The starting design is a 117-residue nanobody that sits against a bacterial thioredoxin family protein using all three CDR loops.

Target: MTLSKSAIESPVTLVVYGREECHLCQNMIADLHELQGRLHFQIKLVDIDNDTELTARYGVRIPVLVVDGEEICHYHLNPIALDAYFARIR

Starting binder: QLQLVESGGGLVQAGGSMRLSCAASGFTSYDEIGWHRQAPGKQRELVAKIVYGDTDYDDSVKGRFTISRDNTKNTVYLQMNSLKVEDTAVYYCAAYVLTFKGNYTYWGQGTQVTVSS

In silico complex, binder last:
């Protein structure tokens, strides 16, 4: 049993790895904003070109959507995969 | 060109209603838009914000204020009901733009709301 109150309204942060001049990245961001109408989360954008390790890891696969260190999808938003994540953390 | 223009402020009696408008030229429907206010001698505070259909309100205005967006006019509204003298402030529209190169906040010029008893 738990005695703590669930008074924290900290939204989950979804991280998009990508770059500014990337059409797929902009499409994924637009799709994520539409989902904010029914899912409660914040979006963080990470420019992979600021870090050679990120560029090597993600460069040919951007945009990559990550939450809590778990890759949810890449190239295109997968709403089913994202919904499954939110169902797991309930 | 990115521009935020507030309108709709003025004088209103306590208990009355008023609607503020923010024309958000050059911003997308994906940009988060918020209303802030600054009363004399106080720090600017967040009142309400909207990103797409997700809204959030300061506790002092919940149930009395409603933020909404008309994407066809690229305009964000703040409907203020049951106004109190404590709501007297300059109201500012703000846009919060996320980019891979950084996050930026853009501000309008503000519109005065005065609530008389």
């Amino acid at each position: 049993m738990t005695l703590s109150k669930s008074a924290i309204e900290s939204p989950v942060t979804l991280v998009v790895y990508g770059r500014e001049e990337c059409h797929l990245c902009q499409n994924m961001i637009a799709d994520l904003h539409e989902l904010q109408g029914r899912l409660h989360f914040q979006i963080k954008l990470v420019d992979i070109d600021n870090d050679t390790e990120l560029t090597a890891r993600y460069g040919v696969r951007i945009p990559v959507l990550v939450v809590d260190g778990e890759e949810i999808c890449h190239y295109h938003l997968n709403p089913i995969a994202l919904d499954a994540y939110f169902a797991r953390i309930r | 060109q990115l521009q935020l223009v507030e309108s709709g402020g003025g004088l209103v009696q306590a208990g009355g209603s008023m609607r503020l408008s923010c024309a958000a030229s050059g911003f997308t429907s994906y940009d988060e838009i918020g209303w802030h206010r600054q009363a004399p001698g106080k720090q600017r505070e967040l009142v309400a914000k909207i990103v797409y259909g997700d809204t959030d309100y300061d506790d002092s205005v919940k149930g009395r204020f409603t933020i909404s967006r008309d994407n066809t006019k690229n305009t964000v509204y703040l409907q203020m009901n049951s106004l109190k003298v404590e709501d007297t402030a300059v109201y500012y529209c703000a846009a919060y733009v996320l980019t891979f190169k950084g996050n930026y906040t853009y501000w309008g010029q503000g519109t005065q709301v005065t609530v008389s008893s």

Numbering is sequential along each chain, with no antibody scheme. In CDR3, Phe100 nestles among target Val16, Gly18, Arg19, Glu20, Cys25, Ile29, Leu45, Val46 and Asp47, flanked by binder Leu98 and Lys101. CDR1 and CDR2 lie along the target helix bearing His33. Every structure here is computed, and every effect on binding is a judgment drawn from the predicted interface rather than a measurement.

Round 1 mutates binder Asp54, which hydrogen bonds to target His40, to Ser. Set against the starting design, our first reference, the variant is indistinguishable in predicted binding. Ser54 makes no lasting contact, so that hydrogen bond seems to contribute little in this pose. The reference stays.

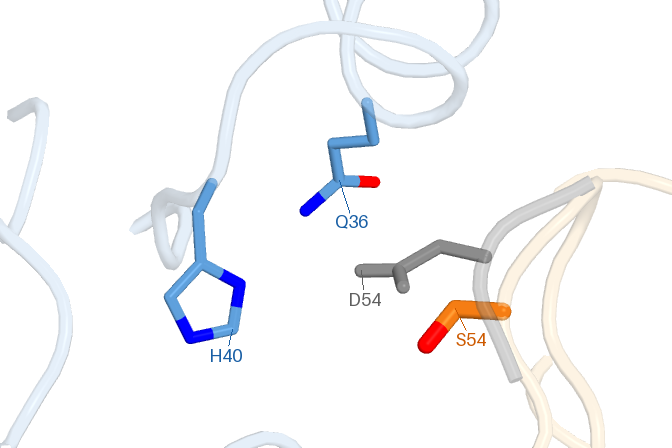
Asp54 to Ser near target Gln36 and His40, with the old side chain gray, the new one orange and target residues blue. These views use one predicted model apiece and draw its polar contacts as dashes; the description keeps to bonds found in a majority of the models.

Round 2 pairs Leu98 to Phe with Phe100 to Lys. Leu98 rests on target Ile43, while Phe100 fills its pocket and makes a backbone hydrogen bond to target Glu20. The variant is predicted to engage the target less strongly than the reference. No reliable pose emerges. Burying a charge among largely nonpolar groups is a plausible cost, though the two mutations are not separated.

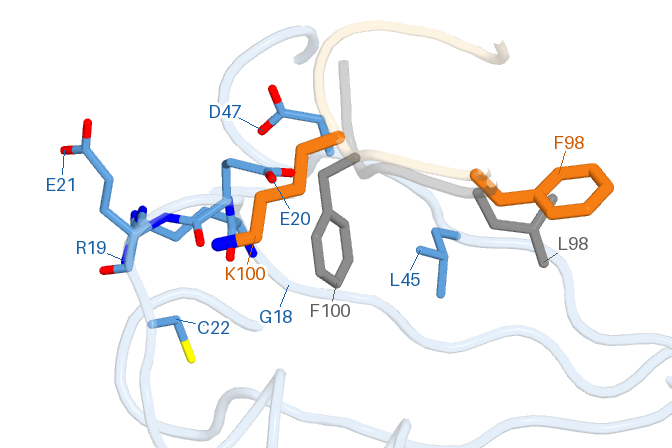
Leu98 to Phe and Phe100 to Lys, overlaid on the earlier pose near target Glu20, Leu45 and Asp47.

Round 3 changes Tyr30 to Leu in CDR1. The tyrosine lies against target Ala30 and His33, with a backbone hydrogen bond to the latter. The outcome is a predicted gain in binding, and this variant becomes the reference. Leu30 only grazes His33, but the pose shifts. Binder Asp31 now hydrogen bonds to His33, and binder Tyr52 leaves target Glu34 to rest on Pro11 and hydrogen bond to Gln42. Removing the bulky ring probably lets neighboring residues settle more favorably.

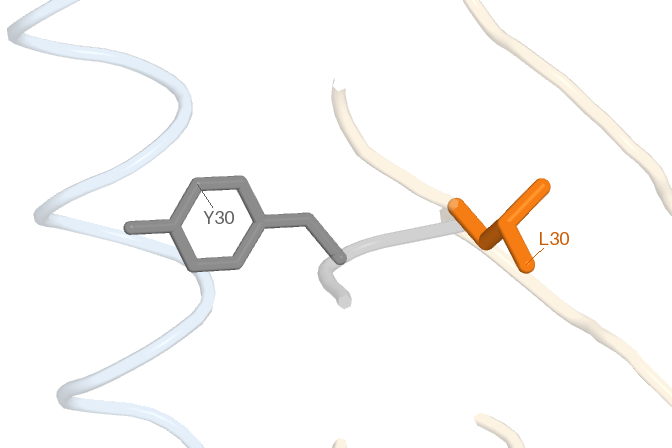
Tyr30 to Leu, with the old binder overlaid on the new pose.

Round 4 takes Lys49, a CDR2 residue brushing target Ser4 and Lys5, to Tyr. Against the reference, its computed binding is inferior. Tyr49 meets target Lys5 and Ile8 in a shifted pose, where binder Glu32 forms a salt bridge with Lys5 and binder Leu46 reaches target Leu3. However, binder Tyr52 loses target Pro11 and Gln42, which may outweigh those additions.

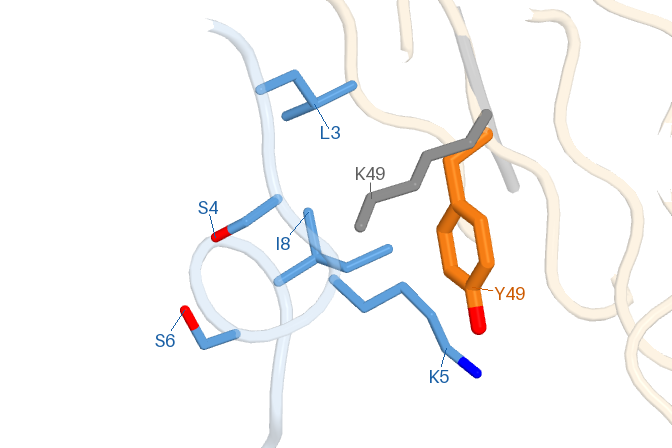
Lys49 to Tyr beside target Leu3, Ser4, Lys5, Ser6 and Ile8.

Round 5 mutates Thr99 to Phe in CDR3, where the threonine lightly touches target Glu20 and Leu45. The variant is expected to bind far less strongly than the reference. It cannot be placed with confidence, so contacts offer no explanation. A large ring may disturb the loop that presents Phe100.

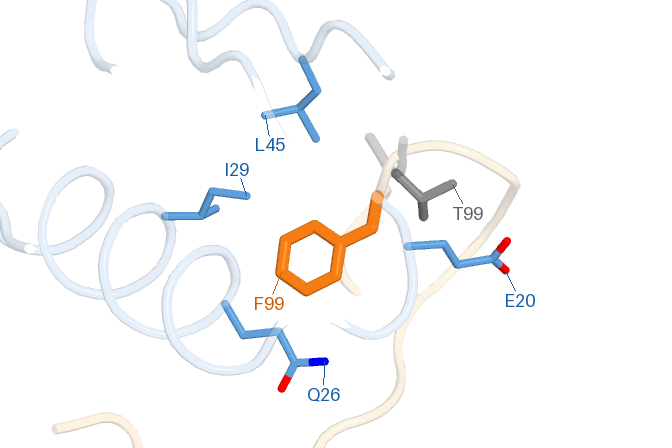
Thr99 to Phe near target Glu20, Gln26, Ile29 and Leu45.

Round 6 tries Phe100 to Trp, in the pocket lined by target Val16, Cys25, Ile29 and Leu45. The outcome is a large predicted loss of binding, with no dependable pose. Tryptophan is also aromatic, so the likely problem is the size or shape of its double ring.

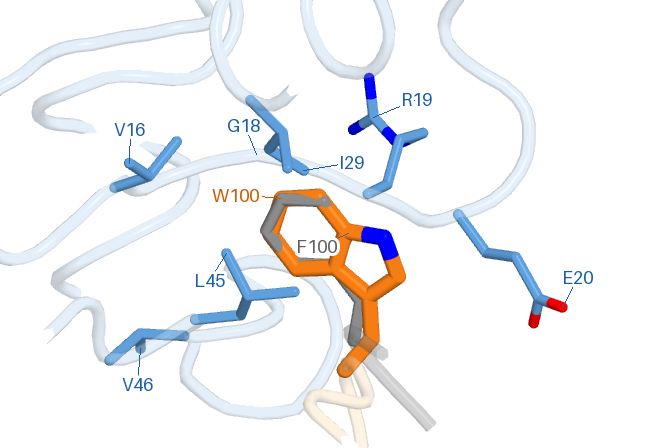
Phe100 to Trp among target Val16, Glu20, Ile29 and Leu45.

Round 7 applies Asp54 to Ser to the current reference, where the aspartate just reaches target Ile8 and His40. Predicted binding is inferior to the reference. Ser54 again holds no steady contact. Such light contacts do not explain the loss, but a mutation that was neutral in round 1 can evidently fare differently on another background.

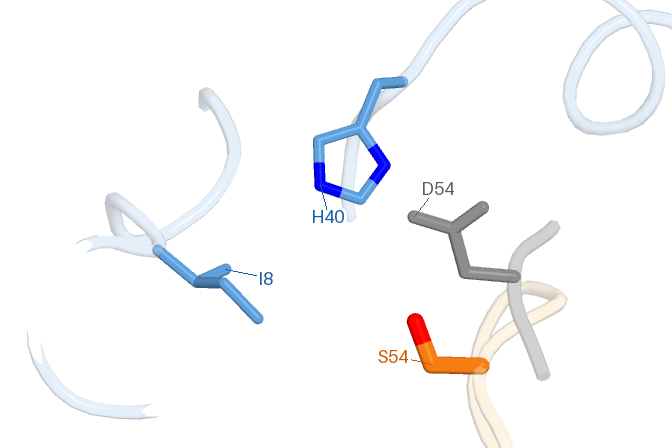
Asp54 to Ser beside target Ile8 and His40.

Round 8 combines Leu30 to Phe with Leu98 to Phe. Leu30 skims target His33, and Leu98 now rests on target Leu45. The variant is modelled as engaging the target less strongly than the reference. The pose moves, leaving Phe30 only brushing His33 and Phe98 only brushing target Ile43 and Leu45. The larger rings add no packing, and a looser fit on the target strand may be the cost.

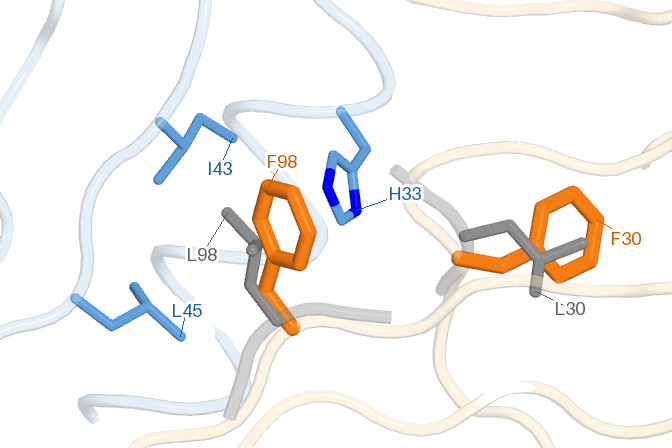
Leu30 to Phe and Leu98 to Phe with target His33, Ile43 and Leu45.

Round 9 makes Leu30 to His and Thr105 to Met, at positions that graze target His33 and Met1 respectively. The computed outcome is a large loss of binding. The pose is too uncertain to read, and neither mutation can be singled out.

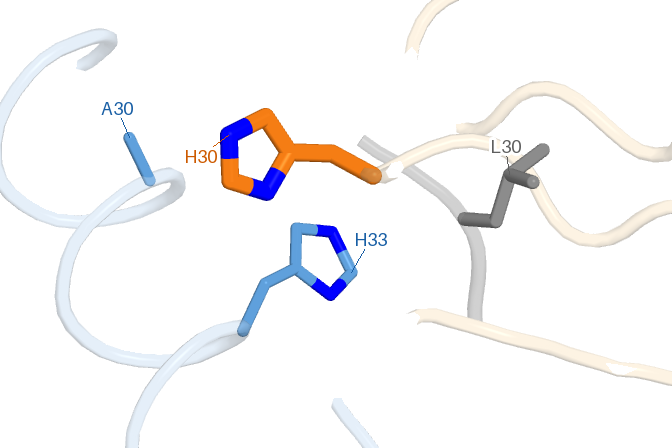
Leu30 to His near target Ala30 and His33.

Round 10 joins Lys49 to Tyr with Tyr96 to Leu. Lys49 lightly touches target Ser4 and Lys5, while Tyr96 in CDR3 lies on target Met1. Set against the reference, the pair is superior in predicted binding, and both mutations carry forward. Tyr49 and Leu96 both press against target Leu3, giving it nonpolar company. Since Tyr49 alone was unfavorable, the smaller Leu96 may make room for it, or may supply the gain itself. Leu96 is not tested alone.

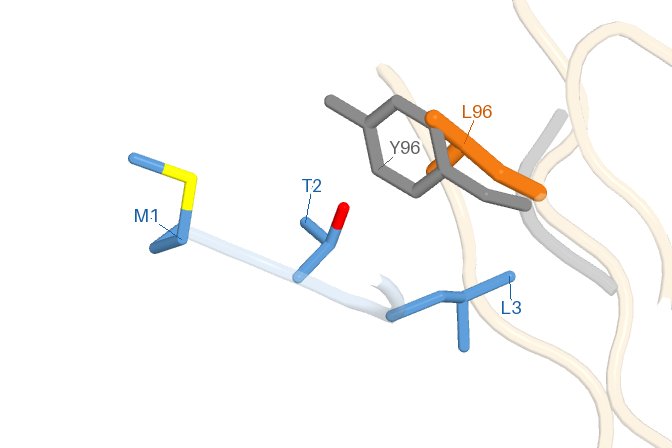
Tyr96 to Leu beside target Met1, Thr2 and Leu3.

Round 11 changes Val51 to Lys in CDR2, where the valine now only skims target Ile8. The variant is predicted to bind about as strongly as the reference, which stays. Lys51 grazes target Thr2, and binder Thr105 loses its packing against target Leu3. The position seems peripheral enough to tolerate a flexible, charged side chain.

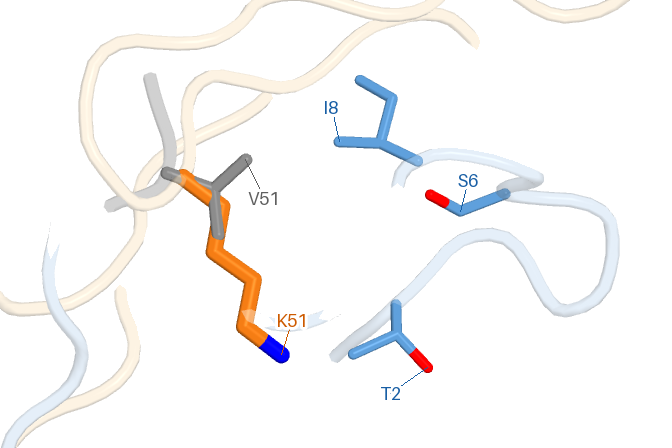
Val51 to Lys near target Thr2, Ser6 and Ile8.

Round 12 mutates Ala95, in faint contact with target Leu3 at the base of CDR3, to Tyr. The result is a predicted loss of binding. Tyr95 finds no steady partner. Binder Leu30 gains a backbone hydrogen bond to target His33, but binder Leu46 and Leu96 come off target Ser4 and Leu3, and binder Tyr52 loses its hydrogen bond to target Gln42. The added bulk probably unsettles the surrounding interface.

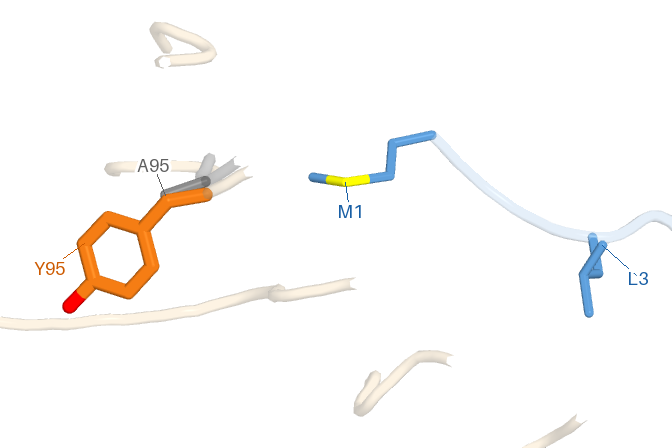
Ala95 to Tyr with target Met1 and Leu3.

Round 13 couples Thr55 to Ser with Phe100 to Gly. Thr55 has no lasting target contact, whereas Phe100 occupies the pocket. Compared with the reference, computed binding is far inferior, and no trustworthy pose remains. Emptying the pocket is the likelier cause, although this round does not isolate it.

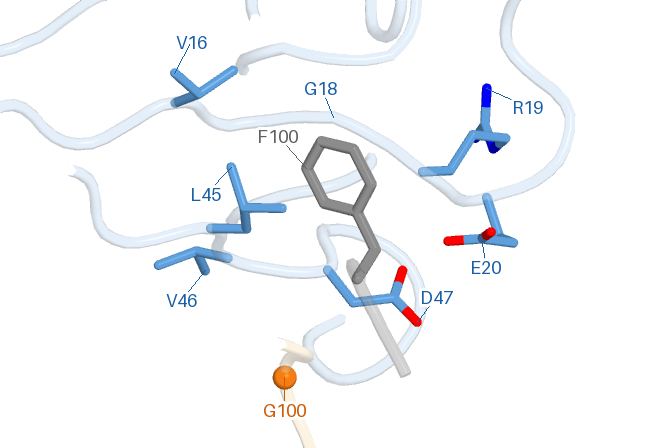
Phe100 to Gly, overlaid on the earlier pose near target Val16, Glu20, Leu45 and Asp47.

Round 14 changes Phe100 to His alone, in the same pocket between the target's strands and helix. The variant is expected to engage the target far less strongly than the reference, and its placement is unresolved. A smaller, more polar ring presumably cannot replace the phenyl group's hydrophobic packing.

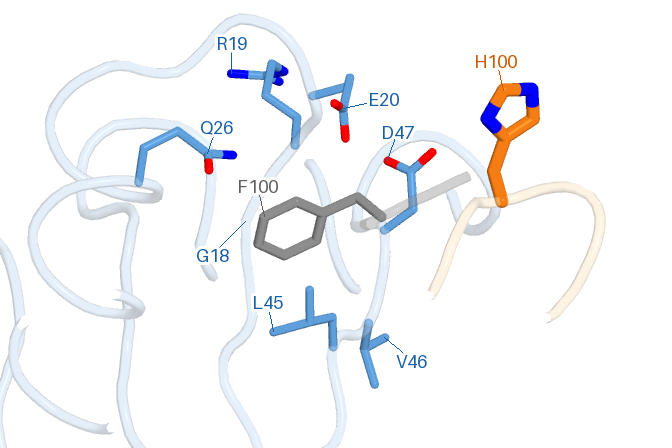
Phe100 to His, overlaid on the earlier pose near target Arg19, Glu20, Gln26 and Leu45.

Round 15 takes Ala95, still just touching target Leu3, to Val. The modelled outcome is a loss of binding. Val95 holds no steady contact, binder Leu46 leaves target Ser4, and binder Tyr52 loses its backbone hydrogen bond to target His40. Together with the tyrosine result, this suggests little room for anything larger than alanine.

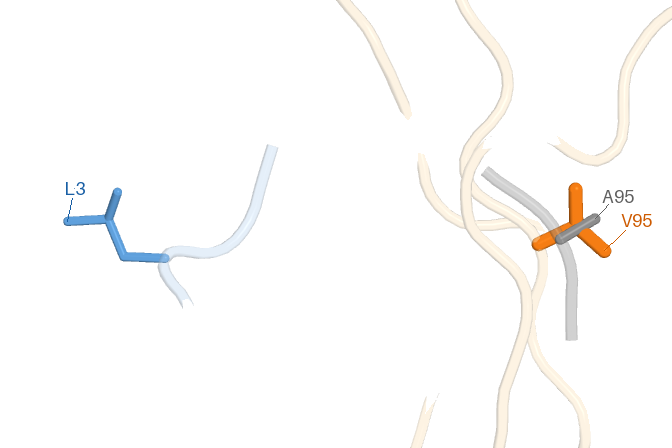
Ala95 to Val beside target Leu3.

Round 16 combines Ala95 to Met with Thr99 to Tyr. Ala95 brushes target Leu3, and Thr99 brushes target Glu20 and Leu45. Predicted binding is far inferior to the reference, with no reliable pose. Both positions have already responded poorly to larger residues, so crowding at either could be responsible.

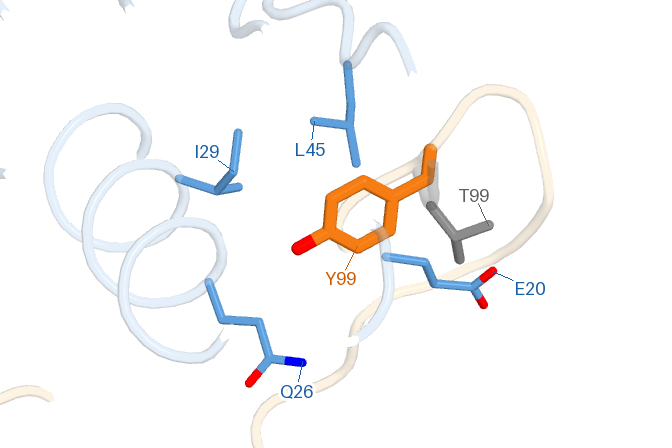
Thr99 to Tyr near target Glu20, Gln26, Ile29 and Leu45.

Round 17 mutates Leu30, which skims target His33, to Ile. The variant is predicted to engage the target more strongly than the reference, and replaces it. Ile30 touches His33 just as lightly, so the contacts do not explain the gain. Branching closer to the backbone may favor a useful CDR1 conformation.

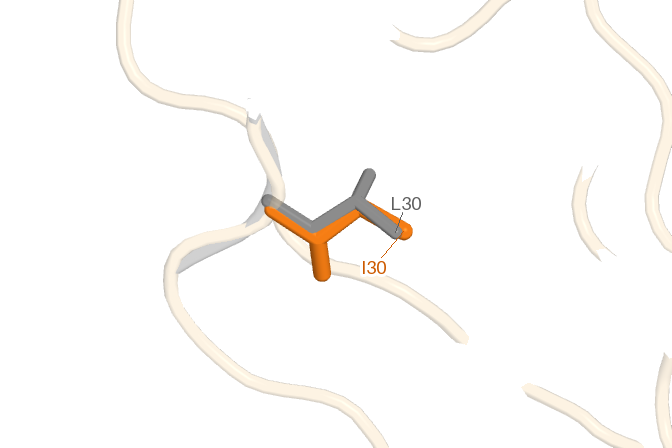
Leu30 to Ile, with no target residue close enough to be drawn.

Round 18 makes Tyr49 to Gln and Leu98 to Trp. Tyr49 lies against target Leu3 and Ser4, and Leu98 against target Ile43 and Leu45. The outcome is a large predicted loss of binding. Gln49 only grazes target Met1 and Leu3, and Trp98 scarcely meets the leucine's former partners. Binder Ser29 loses its hydrogen bond to target His33, and binder Glu32 loses its hold on target Thr2 and Leu3. Two nonpolar patches appear to loosen together, with each mutation's share unknown.

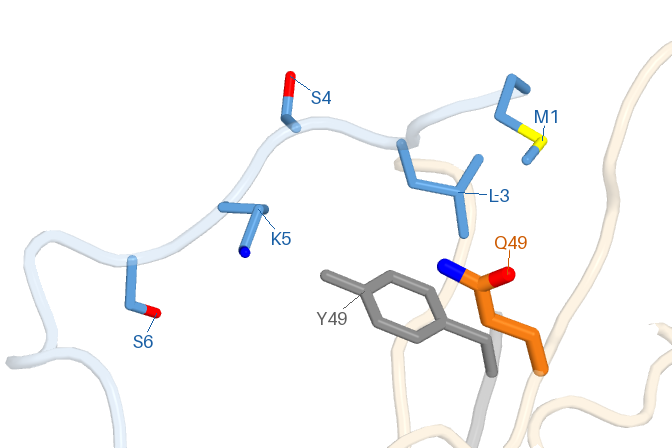
Tyr49 to Gln near target Met1, Leu3, Ser4, Lys5 and Ser6.

Round 19 pairs Glu32 to Tyr with Lys101 to His. Glu32 rests on target Thr2 and hydrogen bonds to the Leu3 backbone, while Lys101 lies along target Glu20 and forms a salt bridge with Asp47. Set against the reference, the variant is far inferior in computed binding, and its pose is uncertain. Histidine, shorter and mostly neutral, probably suits these acidic partners poorly, but losing the glutamate's hydrogen bond could matter too.

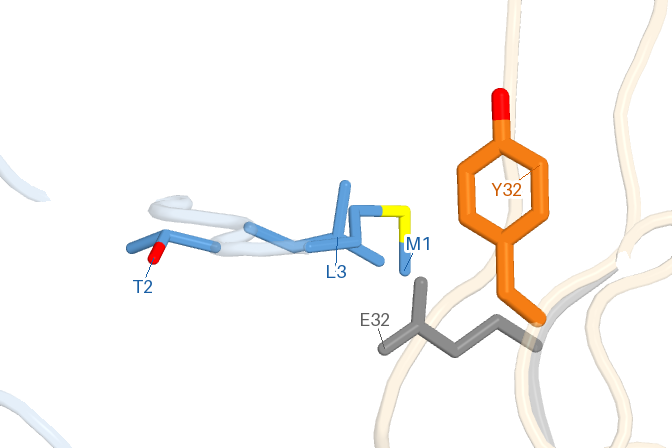
Glu32 to Tyr beside target Met1, Thr2 and Leu3.

The best design is the round 17 reference, carrying Tyr30 to Ile, Lys49 to Tyr and Tyr96 to Leu. Its modelled interface is confident, and its predicted binding is far better than that of the start.

Final binder: QLQLVESGGGLVQAGGSMRLSCAASGFTSIDEIGWHRQAPGKQRELVAYIVYGDTDYDDSVKGRFTISRDNTKNTVYLQMNSLKVEDTAVYYCAALVLTFKGNYTYWGQGTQVTVSS

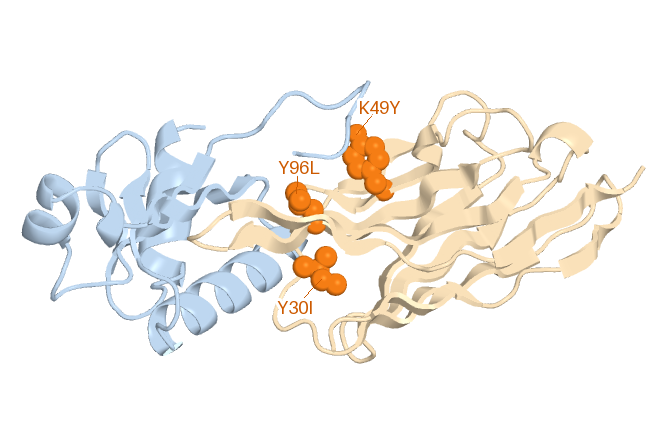
The final complex, with the target pale blue, the binder pale orange and side chains that differ from the start as orange spheres.

The predictions favor a binder anchored by phenylalanine at position 100, in the pocket around target Val16, Ile29 and Leu45. Beside it, they favor keeping an aliphatic Leu98 on target Ile43 and Leu45 and a positive Lys101 by target Glu20 and Asp47, although these two were only changed alongside other mutations. The target's N-terminal stretch is best met by binder Tyr49 and Leu96 together, which finally cover target Met1, Leu3 and Ser4, while binder Glu32 and Asp56 hydrogen bond to the backbone of target Leu3 and Ser6. Position 30 does best with a branched aliphatic residue, especially isoleucine, with binder Ser29 and Asp31 bonding to target His33 and binder Tyr52 engaging target Pro11, His40 and Gln42. The predictions disfavor a larger or more polar ring at binder position 100, added bulk at 95 or 99 and, less certainly, aromatic residues at 30 or 98.